Target, a bacterial tRNA (cytidine(34)-2'-O)-methyltransferase: MFHIVLYQPEIPPNTGNIIRLCANTGAQLHLIHPLGFSLQEKALRRAGLDYHEWACISQYENWDTFILQHQQKQIYACSASAEKCYSKVQYASEDMFLFGPESNGLPKEIVQKFTSLFIPMREHNRSLNLSNAVAVILYEAWRQLGFT

Starting nanobody, numbered sequentially along its chain: EVQLVESGGGLVQPGGSLRLSCAASGFTDGLLAMAWFRQAPGKEREGVSGIVTIIDITYYADSVKGRFTISSDNAKNTVYLQMNSLRPEDTAVYYCARSTVLNPGILEPEYVGYWGKGTLVTVSS

Folding the sequences together gives this model.
């Protein structure tokens, strides 16, 4: 099982799409507060999430609470400025993929603590939508394990 | 800044009732996933009941099903445990807890992110 970690996500539809992605792939989703929206927001609830999709969510009031519970896990920070291409890393079960807020990305002090990954782009000054970036990295990692 | 404050504990006779309250503060997105645990003398802390407020689902330990009822008042950020038909075996310190998970693991102590300080319930003649 892989883990997706969203640090202070801001846009409800992106998080809603990622919840469905995690439920469909068996990945666990970790939400680090504060969010830019409420999980109880009607727009998110109208996305049609069922019990199984909600059951895949873990949530944490802050970074420190999250990292204390997961300090022994391999964490990869996803950043456009990273030097390692996501497809050149060998992943293992229980690996965690950390993504920042849509507006500004991860704080530098967090990125600096982990191996960081980029997704190749034809234009260096653009980034993927958060839910697309998560899907790209998660499916490559899952492919390496033979989709098991 | 995050606080969970239990109240309502006390001494009650077998067959009696108590209602515990837990006032929660400092959480950015309300209650979400709250539970009651208890610890009897010489025993490990065990899950009693949990509520996932966003999907309105409740969980109970087998030992309390039919006697205890968990509920919430989301406007007041408060969780309640109504305890009926109390037995001497229910004597314990009762703890309010905030879980990191939105699933049956809510009754497992390893998924607790925040603990309250506890309130003592004594069931005795």
């Amino acid at each position: 099982m892989f883990h997706i970690v969203l640090y202070q996500p801001e846009i409800p539809p992106n998080t809603g799409n990622i919840i469905r992605l995690c439920a469909n792939t068996g990945a666990q989703l970790h939400l680090i507060h504060p969010l830019g929206f409420s999980l109880q927001e009607k727009a998110l609830r109208r996305a049609g999430l069922d019990y199984h999709e909600w059951a895949c969510i873990s949530q944490y009031e802050n970074w420190d609470t999250f990292i204390l519970q997961h300090q022994q896990k391999q964490i990869y920070a996803c950043s456009a400025s990273a030097e390692k291409c996501y497809s050149k890393v060998q992943y293992a079960s229980e690996d965690m993929f950390l993504f920042g807020p849509e507006s500004n990305g991860l704080p530098k002090e967090i990125v600096q603590k982990f191996t960081s990954l980029f997704i190749p782009m034809r234009e260096h000054n653009r980034s993927l939508n958060l839910s697309n970036a998560v899907a790209v990295i998660l499916y490559e990692a899952w492919r390496q394990l033979g989709f098991t | 800044e995050v606080q969970l404050v239990e109240s309502g504990g006390g001494l009650v006779q077998p067959g009696g009732s108590l209602r515990l309250s837990c006032a929660a503060s400092g959480f950015t997105d309300g209650l979400l996933a709250m539970a009651w645990f208890r610890q009897a003398p010489g025993k490990e802390r065990e899950g009693v009941s949990g509520i996932v407020t966003i999907i309105d689902i409740t969980y109970y330990a087998d030992s309390v099903k039919g006697r205890f009822t968990i509920s919430s008042d989301n406007a007041k950020n408060t969780v309640y445990l109504q305890m009926n038909s109390l037995r001497p075996e229910d004597t314990a310190v009762y703890y309010c807890a905030r879980s990191t998970v939105l699933n049956p693991g809510i009754l497992e102590p390893e998924y607790v992110g925040y603990w309250g300080k506890g309130t003592l319930v004594t069931v005795s003649s």

All structures and binding changes here are computed predictions, and none has been checked by measurement.

## Round 1: N103H

What does N103H do in the binder's CDR3 loop?

Prediction: The modelled interface deteriorates. Asn103 rests against target Ala55 and hydrogen-bonds to its backbone, whereas histidine only grazes it. The ring probably cannot reproduce the amide's geometry. Binder Leu102 also loses contact with target Trp54.

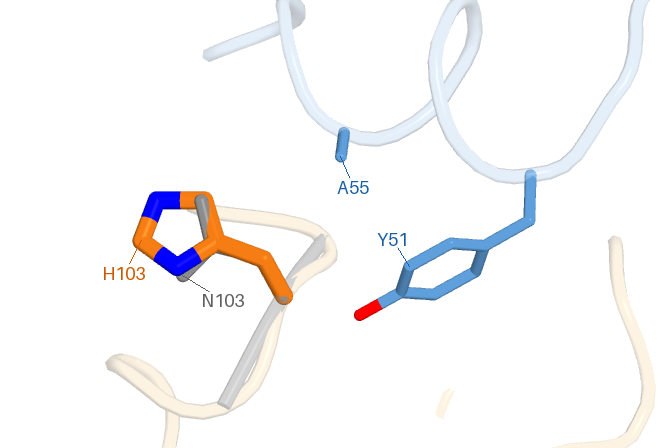
N103H near target Tyr51 and Ala55, with the old side chain gray, the new one orange and target residues blue. Throughout, dashed lines are the polar contacts of just the one model drawn; the discussion ignores those that don't recur across predictions.

## Round 2: T100N

How does T100N, also in CDR3, fare?

Prediction: It improves the modelled interface and enters the parent sequence. Like threonine, Asn100 pairs backbones with target Gln59 and leans on target Tyr60. It adds a hydrogen bond to target Gln69, which may outweigh the bond lost between binder Arg98 and Gln59.

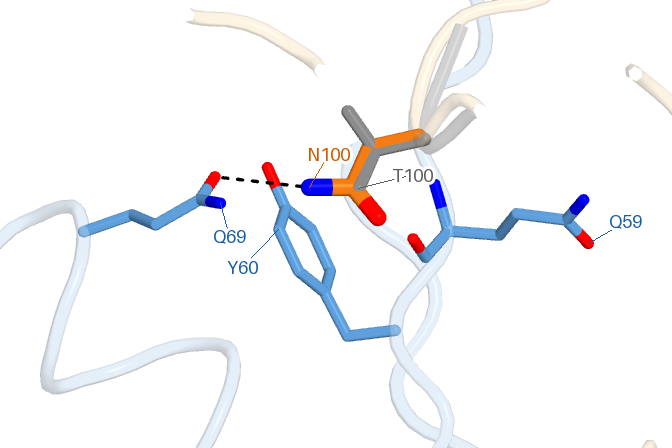
T100N with target Gln59, Tyr60 and Gln69.

## Round 3: L32F and N100Q

What follows from L32F in CDR1 together with N100Q?

Prediction: The modelled interface deteriorates sharply, leaving no reliable placement for the binder. In the parent sequence, Leu32 nestles against target Leu39, Gln40 and Gln59, while Asn100 reaches target Gln69. Both replacements are larger, so crowding is plausible, but either could be responsible.

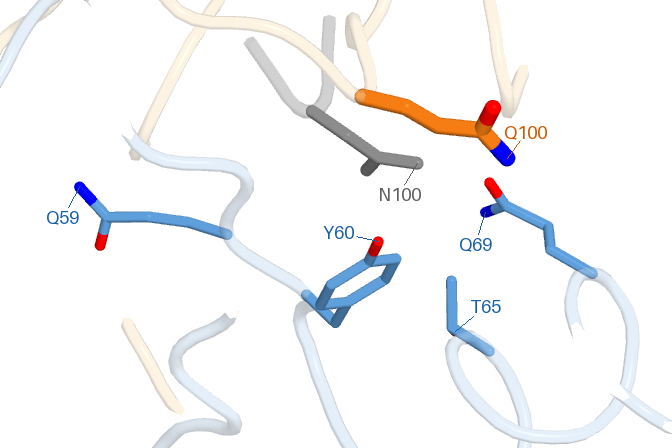
N100Q with target Gln59, Tyr60, Thr65 and Gln69.

## Round 4: L32M and V112S

What about L32M paired with V112S in CDR3?

Prediction: Together they make the modelled interface deteriorate. Flexible Met32 keeps target Leu39 and Gln40 but misses Gln59. Ser112 lacks valine's backbone hydrogen bond to target Gln69, and binder Leu102 loses its backbone pairing with target Ile57. The edits' separate effects are unknown.

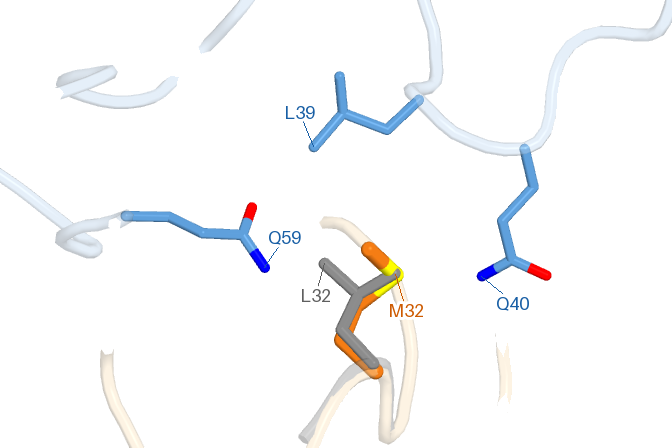
L32M with target Leu39, Gln40 and Gln59.

## Round 5: I54E

How does CDR2 respond to I54E?

Prediction: The modelled interface deteriorates severely, and no dependable complex emerges. Binder Ile54 lies against target Leu39, Gln40 and Trp54. A charged carboxylate is probably costly to bury on this largely greasy patch.

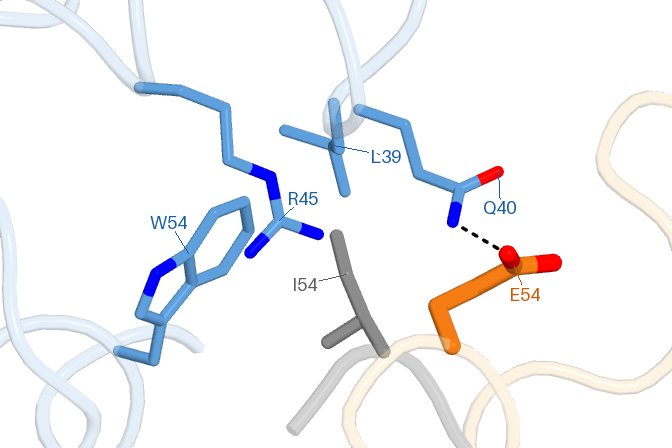
I54E with target Leu39, Gln40, Arg45 and Trp54.

## Round 6: G30S and V101I

What happens with G30S in CDR1 and V101I in CDR3?

Prediction: A large deterioration follows, with the binder's position left uncertain. Gly30 only brushes target Gln40, and Val101 only brushes target Ile57 and Ser58. Such faint contacts do not explain the result, though the loops may need glycine's flexibility or valine's size.

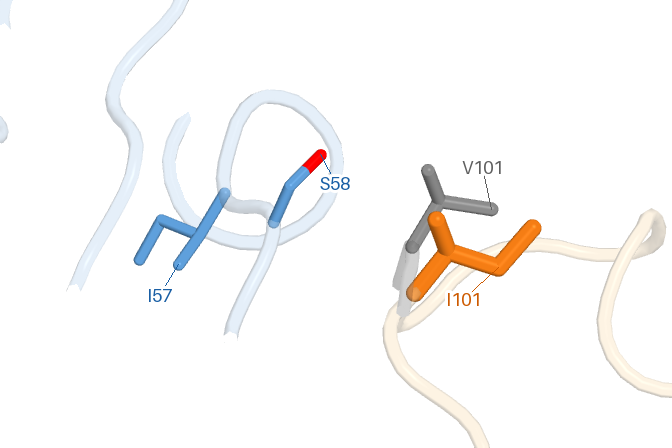
V101I with target Ile57 and Ser58.

## Round 7: D29Q and G113Y

How do D29Q in CDR1 and G113Y in CDR3 work together?

Prediction: The modelled interface deteriorates. Asp29 hydrogen-bonds to target Ser38, Leu39 and Gln40. The longer Gln29 keeps the Leu39 backbone bond and reaches target Leu35 and Phe37, but gives up Ser38 and Gln40. Tyr113 adds contact with target Glu61 and Thr65 that glycine lacks, while binder Thr28 loses a bond to Glu61. The gains apparently do not cover the losses.

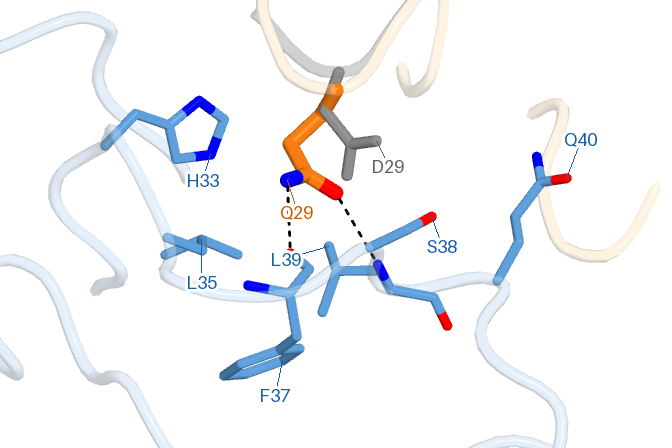
D29Q with target His33, Leu35, Phe37, Ser38, Leu39 and Gln40.

## Round 8: T28Y and L102F

What comes of T28Y in CDR1 plus L102F in CDR3?

Prediction: The modelled interface improves, and both edits join the parent sequence. Tyr28 trades threonine's side-chain hydrogen bonds to target His33 and Glu61 for packing against His33 and Pro34, keeping its backbone bond to Glu61. Phe102 retains target Trp54 and Ile57 and adds Gln59, though the backbone pairing with Ile57 goes. Binder Arg98 and Ser99 gain bonds to Gln59. Broad rings may cover these surfaces better, but neither edit can be credited alone.

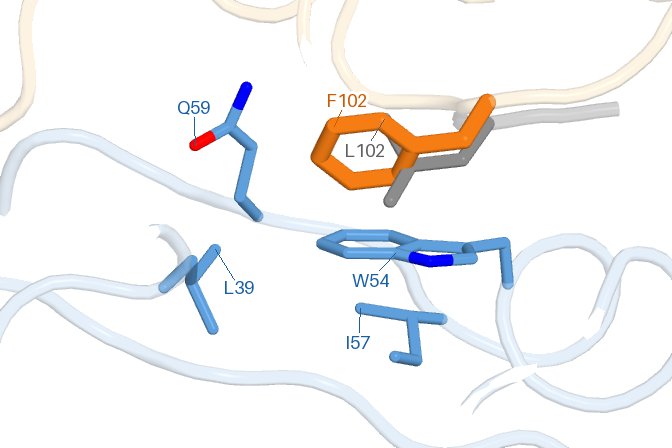
L102F with target Leu39, Trp54, Ile57 and Gln59.

## Round 9: S99R and N100H

What do the neighbouring CDR3 edits S99R and N100H bring?

Prediction: They bring a steep deterioration, with no trustworthy binding arrangement. Ser99 and Asn100 both hold target Gln59 through their backbones. Bulkier side chains might disturb that close approach to the target's strand.

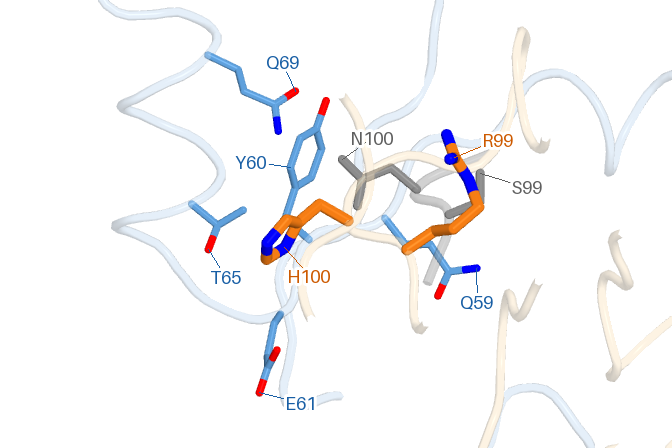
N100H and S99R with target Gln59, Tyr60, Glu61, Thr65 and Gln69.

## Round 10: L32N and N100Y

Where does L32N combined with N100Y lead?

Prediction: The modelled interface deteriorates. Polar Asn32 abandons leucine's contact with target Gln40 and only skims Gln59. Tyr100 preserves the bonds to target Gln59 and Gln69, so a ring can fit here. Binder Tyr28 and Arg98 lose bonds to target Glu61 and Gln59 respectively, suggesting a wider shift.

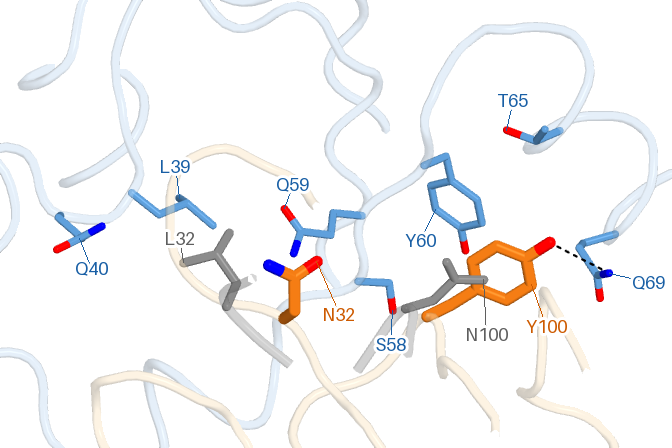
N100Y and L32N with target Leu39, Gln40, Ser58, Gln59, Tyr60, Thr65 and Gln69.

## Round 11: I57V and N100D

What is the effect of I57V in CDR2 alongside N100D?

Prediction: The modelled interface deteriorates heavily, and the binder cannot be placed with confidence. Binder Ile57 touches target Tyr51, which the shorter valine may reach less well. Aspartate keeps asparagine's shape near target Gln69 but swaps a hydrogen-bond donor for a negative charge. Either change could matter.

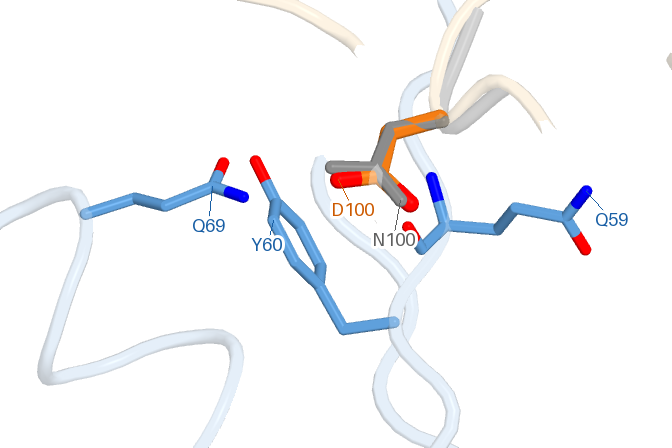
N100D, laid onto the earlier design's pose, with target Gln59, Tyr60 and Gln69.

## Round 12: F27Y

What does one extra hydroxyl, F27Y, do in CDR1?

Prediction: It causes a large deterioration of the modelled interface. Phe27 sits against target Glu61, but Tyr27 makes no lasting contact with the target. Binder Tyr28 also loses target Pro34 and its backbone bond to Glu61. The hydroxyl seems to unseat this part of the loop.

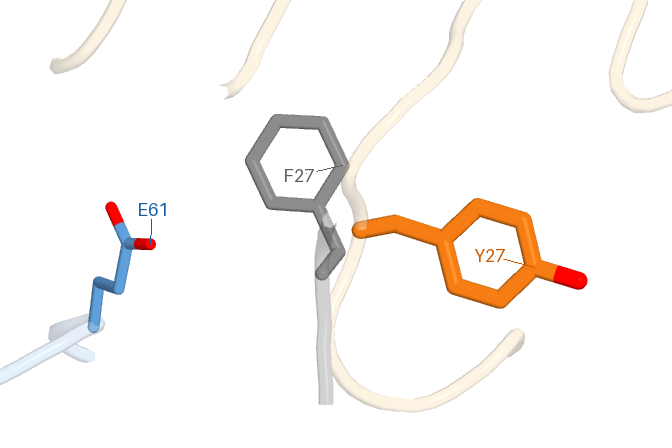
F27Y with target Glu61.

## Round 13: D29F

How does D29F fare alone?

Prediction: The modelled interface deteriorates markedly. Phenylalanine cannot make aspartate's hydrogen bonds to target Ser38 and the Leu39 backbone, and settles against target His33, Gln59 and Glu61 instead. Binder Phe27 and Tyr28 lose their hold on Glu61. Although CDR2 gains contacts, Asp29 looks like an anchor for CDR1.

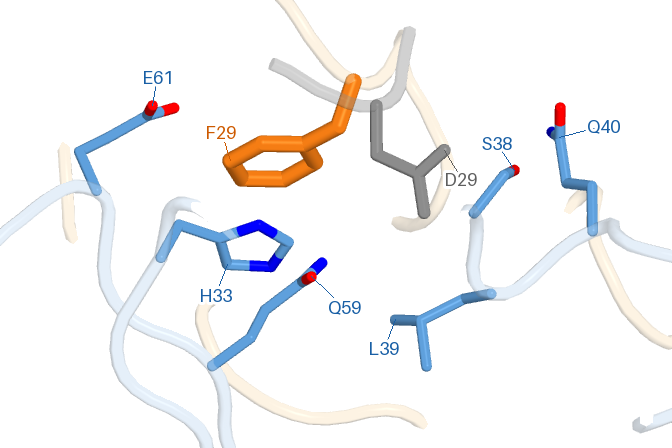
D29F with target His33, Ser38, Leu39, Gln40, Gln59 and Glu61.

## Round 14: Y28I and N100I

What happens with two isoleucines, Y28I and N100I?

Prediction: The deterioration is large. Ile28 keeps target Pro34 but loses His33 and the backbone bond to Glu61. Ile100 still pairs with target Gln59 and touches Tyr60, but has no polar group for Gln69. Both losses may contribute.

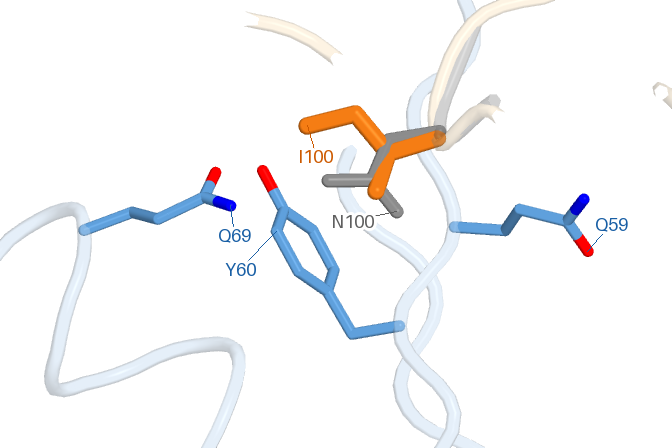
N100I with target Gln59, Tyr60 and Gln69.

## Round 15: D29T and N100Y

How does N100Y behave with D29T as its partner?

Prediction: The modelled interface deteriorates drastically, yielding no convincing complex. Tyr100 could be accommodated in round 10, so suspicion falls on losing Asp29's bonds to target Ser38 and Leu39, though this pair cannot prove it.

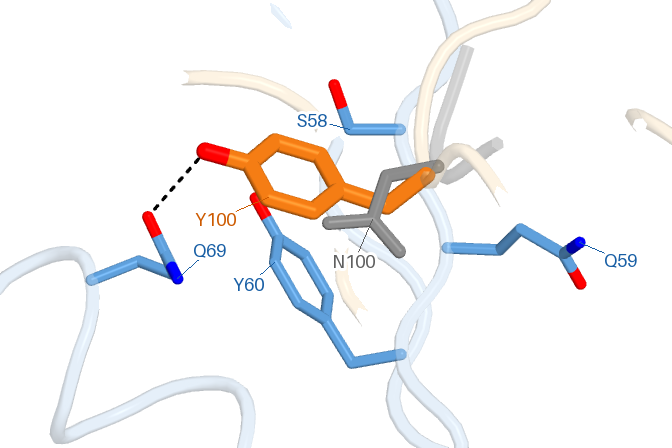
N100Y with target Ser58, Gln59, Tyr60 and Gln69.

## Round 16: D29Y and I54N

What results from D29Y with I54N?

Prediction: The modelled interface deteriorates greatly. Tyr29 touches target His33 and hydrogen-bonds to Glu61, leaving Ser38 and Leu39 behind. Asn54 keeps isoleucine's contacts with target Gln40 and Trp54. Binder Arg98 and Ser99 lose their bonds to target Gln59. The resemblance to D29F points to position 29, without clearing I54N.

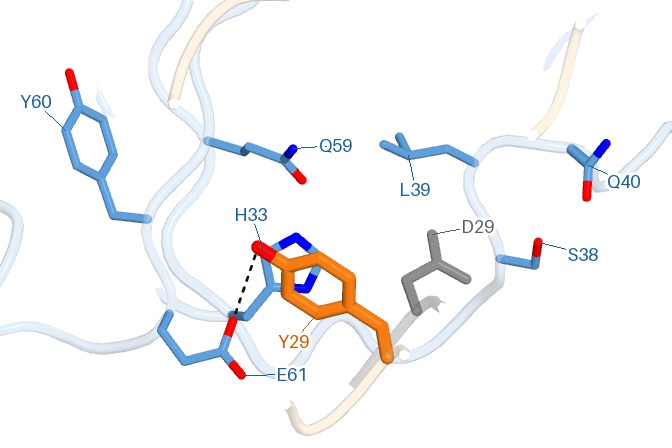
D29Y with target His33, Ser38, Leu39, Gln40, Gln59, Tyr60 and Glu61.

## Round 17: F102L and G113L

What if F102L restores the original leucine while G113L adds another?

Prediction: The modelled interface deteriorates substantially. Leu102 holds target Ile57 but loses Trp54 and Gln59. Leu113 reaches target Tyr60 and Thr65, where glycine has no stable contact. This fits a useful role for the Phe102 ring, although Leu113 could itself be harmful.

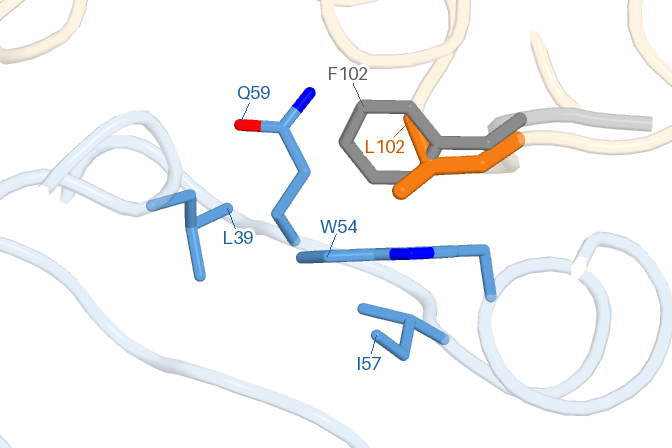
F102L with target Leu39, Trp54, Ile57 and Gln59.

## Round 18: R98S and N100T

What do R98S and N100T do in CDR3?

Prediction: The modelled interface improves, and both edits are kept. Ser98 gives up arginine's hydrogen bond to target Gln59 and salt bridge with Glu61. Thr100 matches asparagine's contacts, this time including target Gln69. Binder Tyr28, Asp29 and Ile55 gain packing against target Glu61, His33 and Tyr51 respectively. Removing arginine's bulk may let the loops settle closer, but the edits are not tested apart.

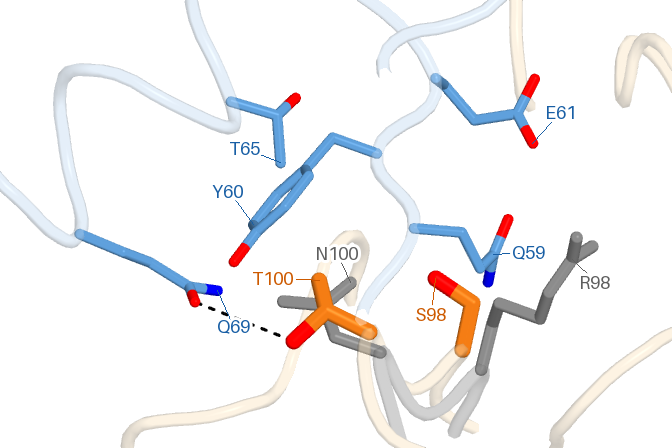
N100T and R98S with target Gln59, Tyr60, Glu61, Thr65 and Gln69.

## What this target wants

The best design comes from round 18 and carries T28Y, R98S and L102F, with position 100 back at threonine. Its modelled interface is confidently placed and greatly improved over the start.

Final sequence: EVQLVESGGGLVQPGGSLRLSCAASGFYDGLLAMAWFRQAPGKEREGVSGIVTIIDITYYADSVKGRFTISSDNAKNTVYLQMNSLRPEDTAVYYCASSTVFNPGILEPEYVGYWGKGTLVTVSS

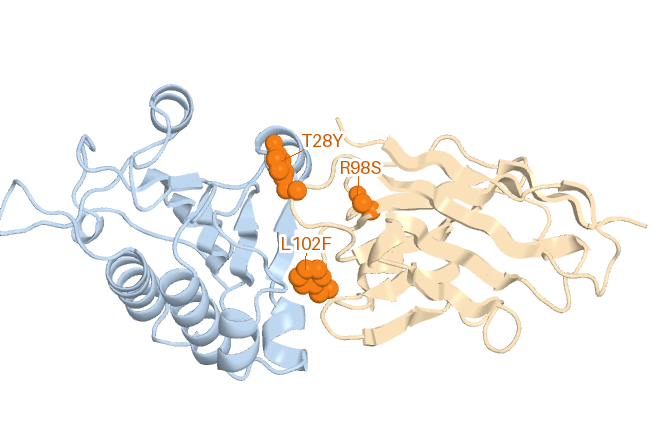
The final complex, with the target pale blue, the binder pale orange and side chains that differ from the start as orange spheres.

In the binder's CDR1, the predictions favor Phe27 against target Glu61, a ring at 28 over target His33 and Pro34, and Asp29 bonding to target Ser38, Leu39 and Gln40. Leucine remains the preferred residue at 32, though its replacements all come with other edits.

In CDR2, they favor keeping the nonpolar Ile54, Ile55 and Ile57 along target Trp54 and Tyr51, with binder Tyr59 bonding to Tyr51.

In CDR3, they favor backbone bonds from positions 99 and 100 to target Gln59, with a small, neutral, polar side chain at 100 reaching target Gln69. Phe102 covers target Leu39, Trp54, Ile57 and Gln59, and Asn103 bonds to the backbone of target Ala55. The salt bridge from binder position 98 appears dispensable.

The clearest things to avoid, each predicted from a single edit, are tyrosine at binder position 27, phenylalanine at 29, glutamate at 54 and histidine at 103.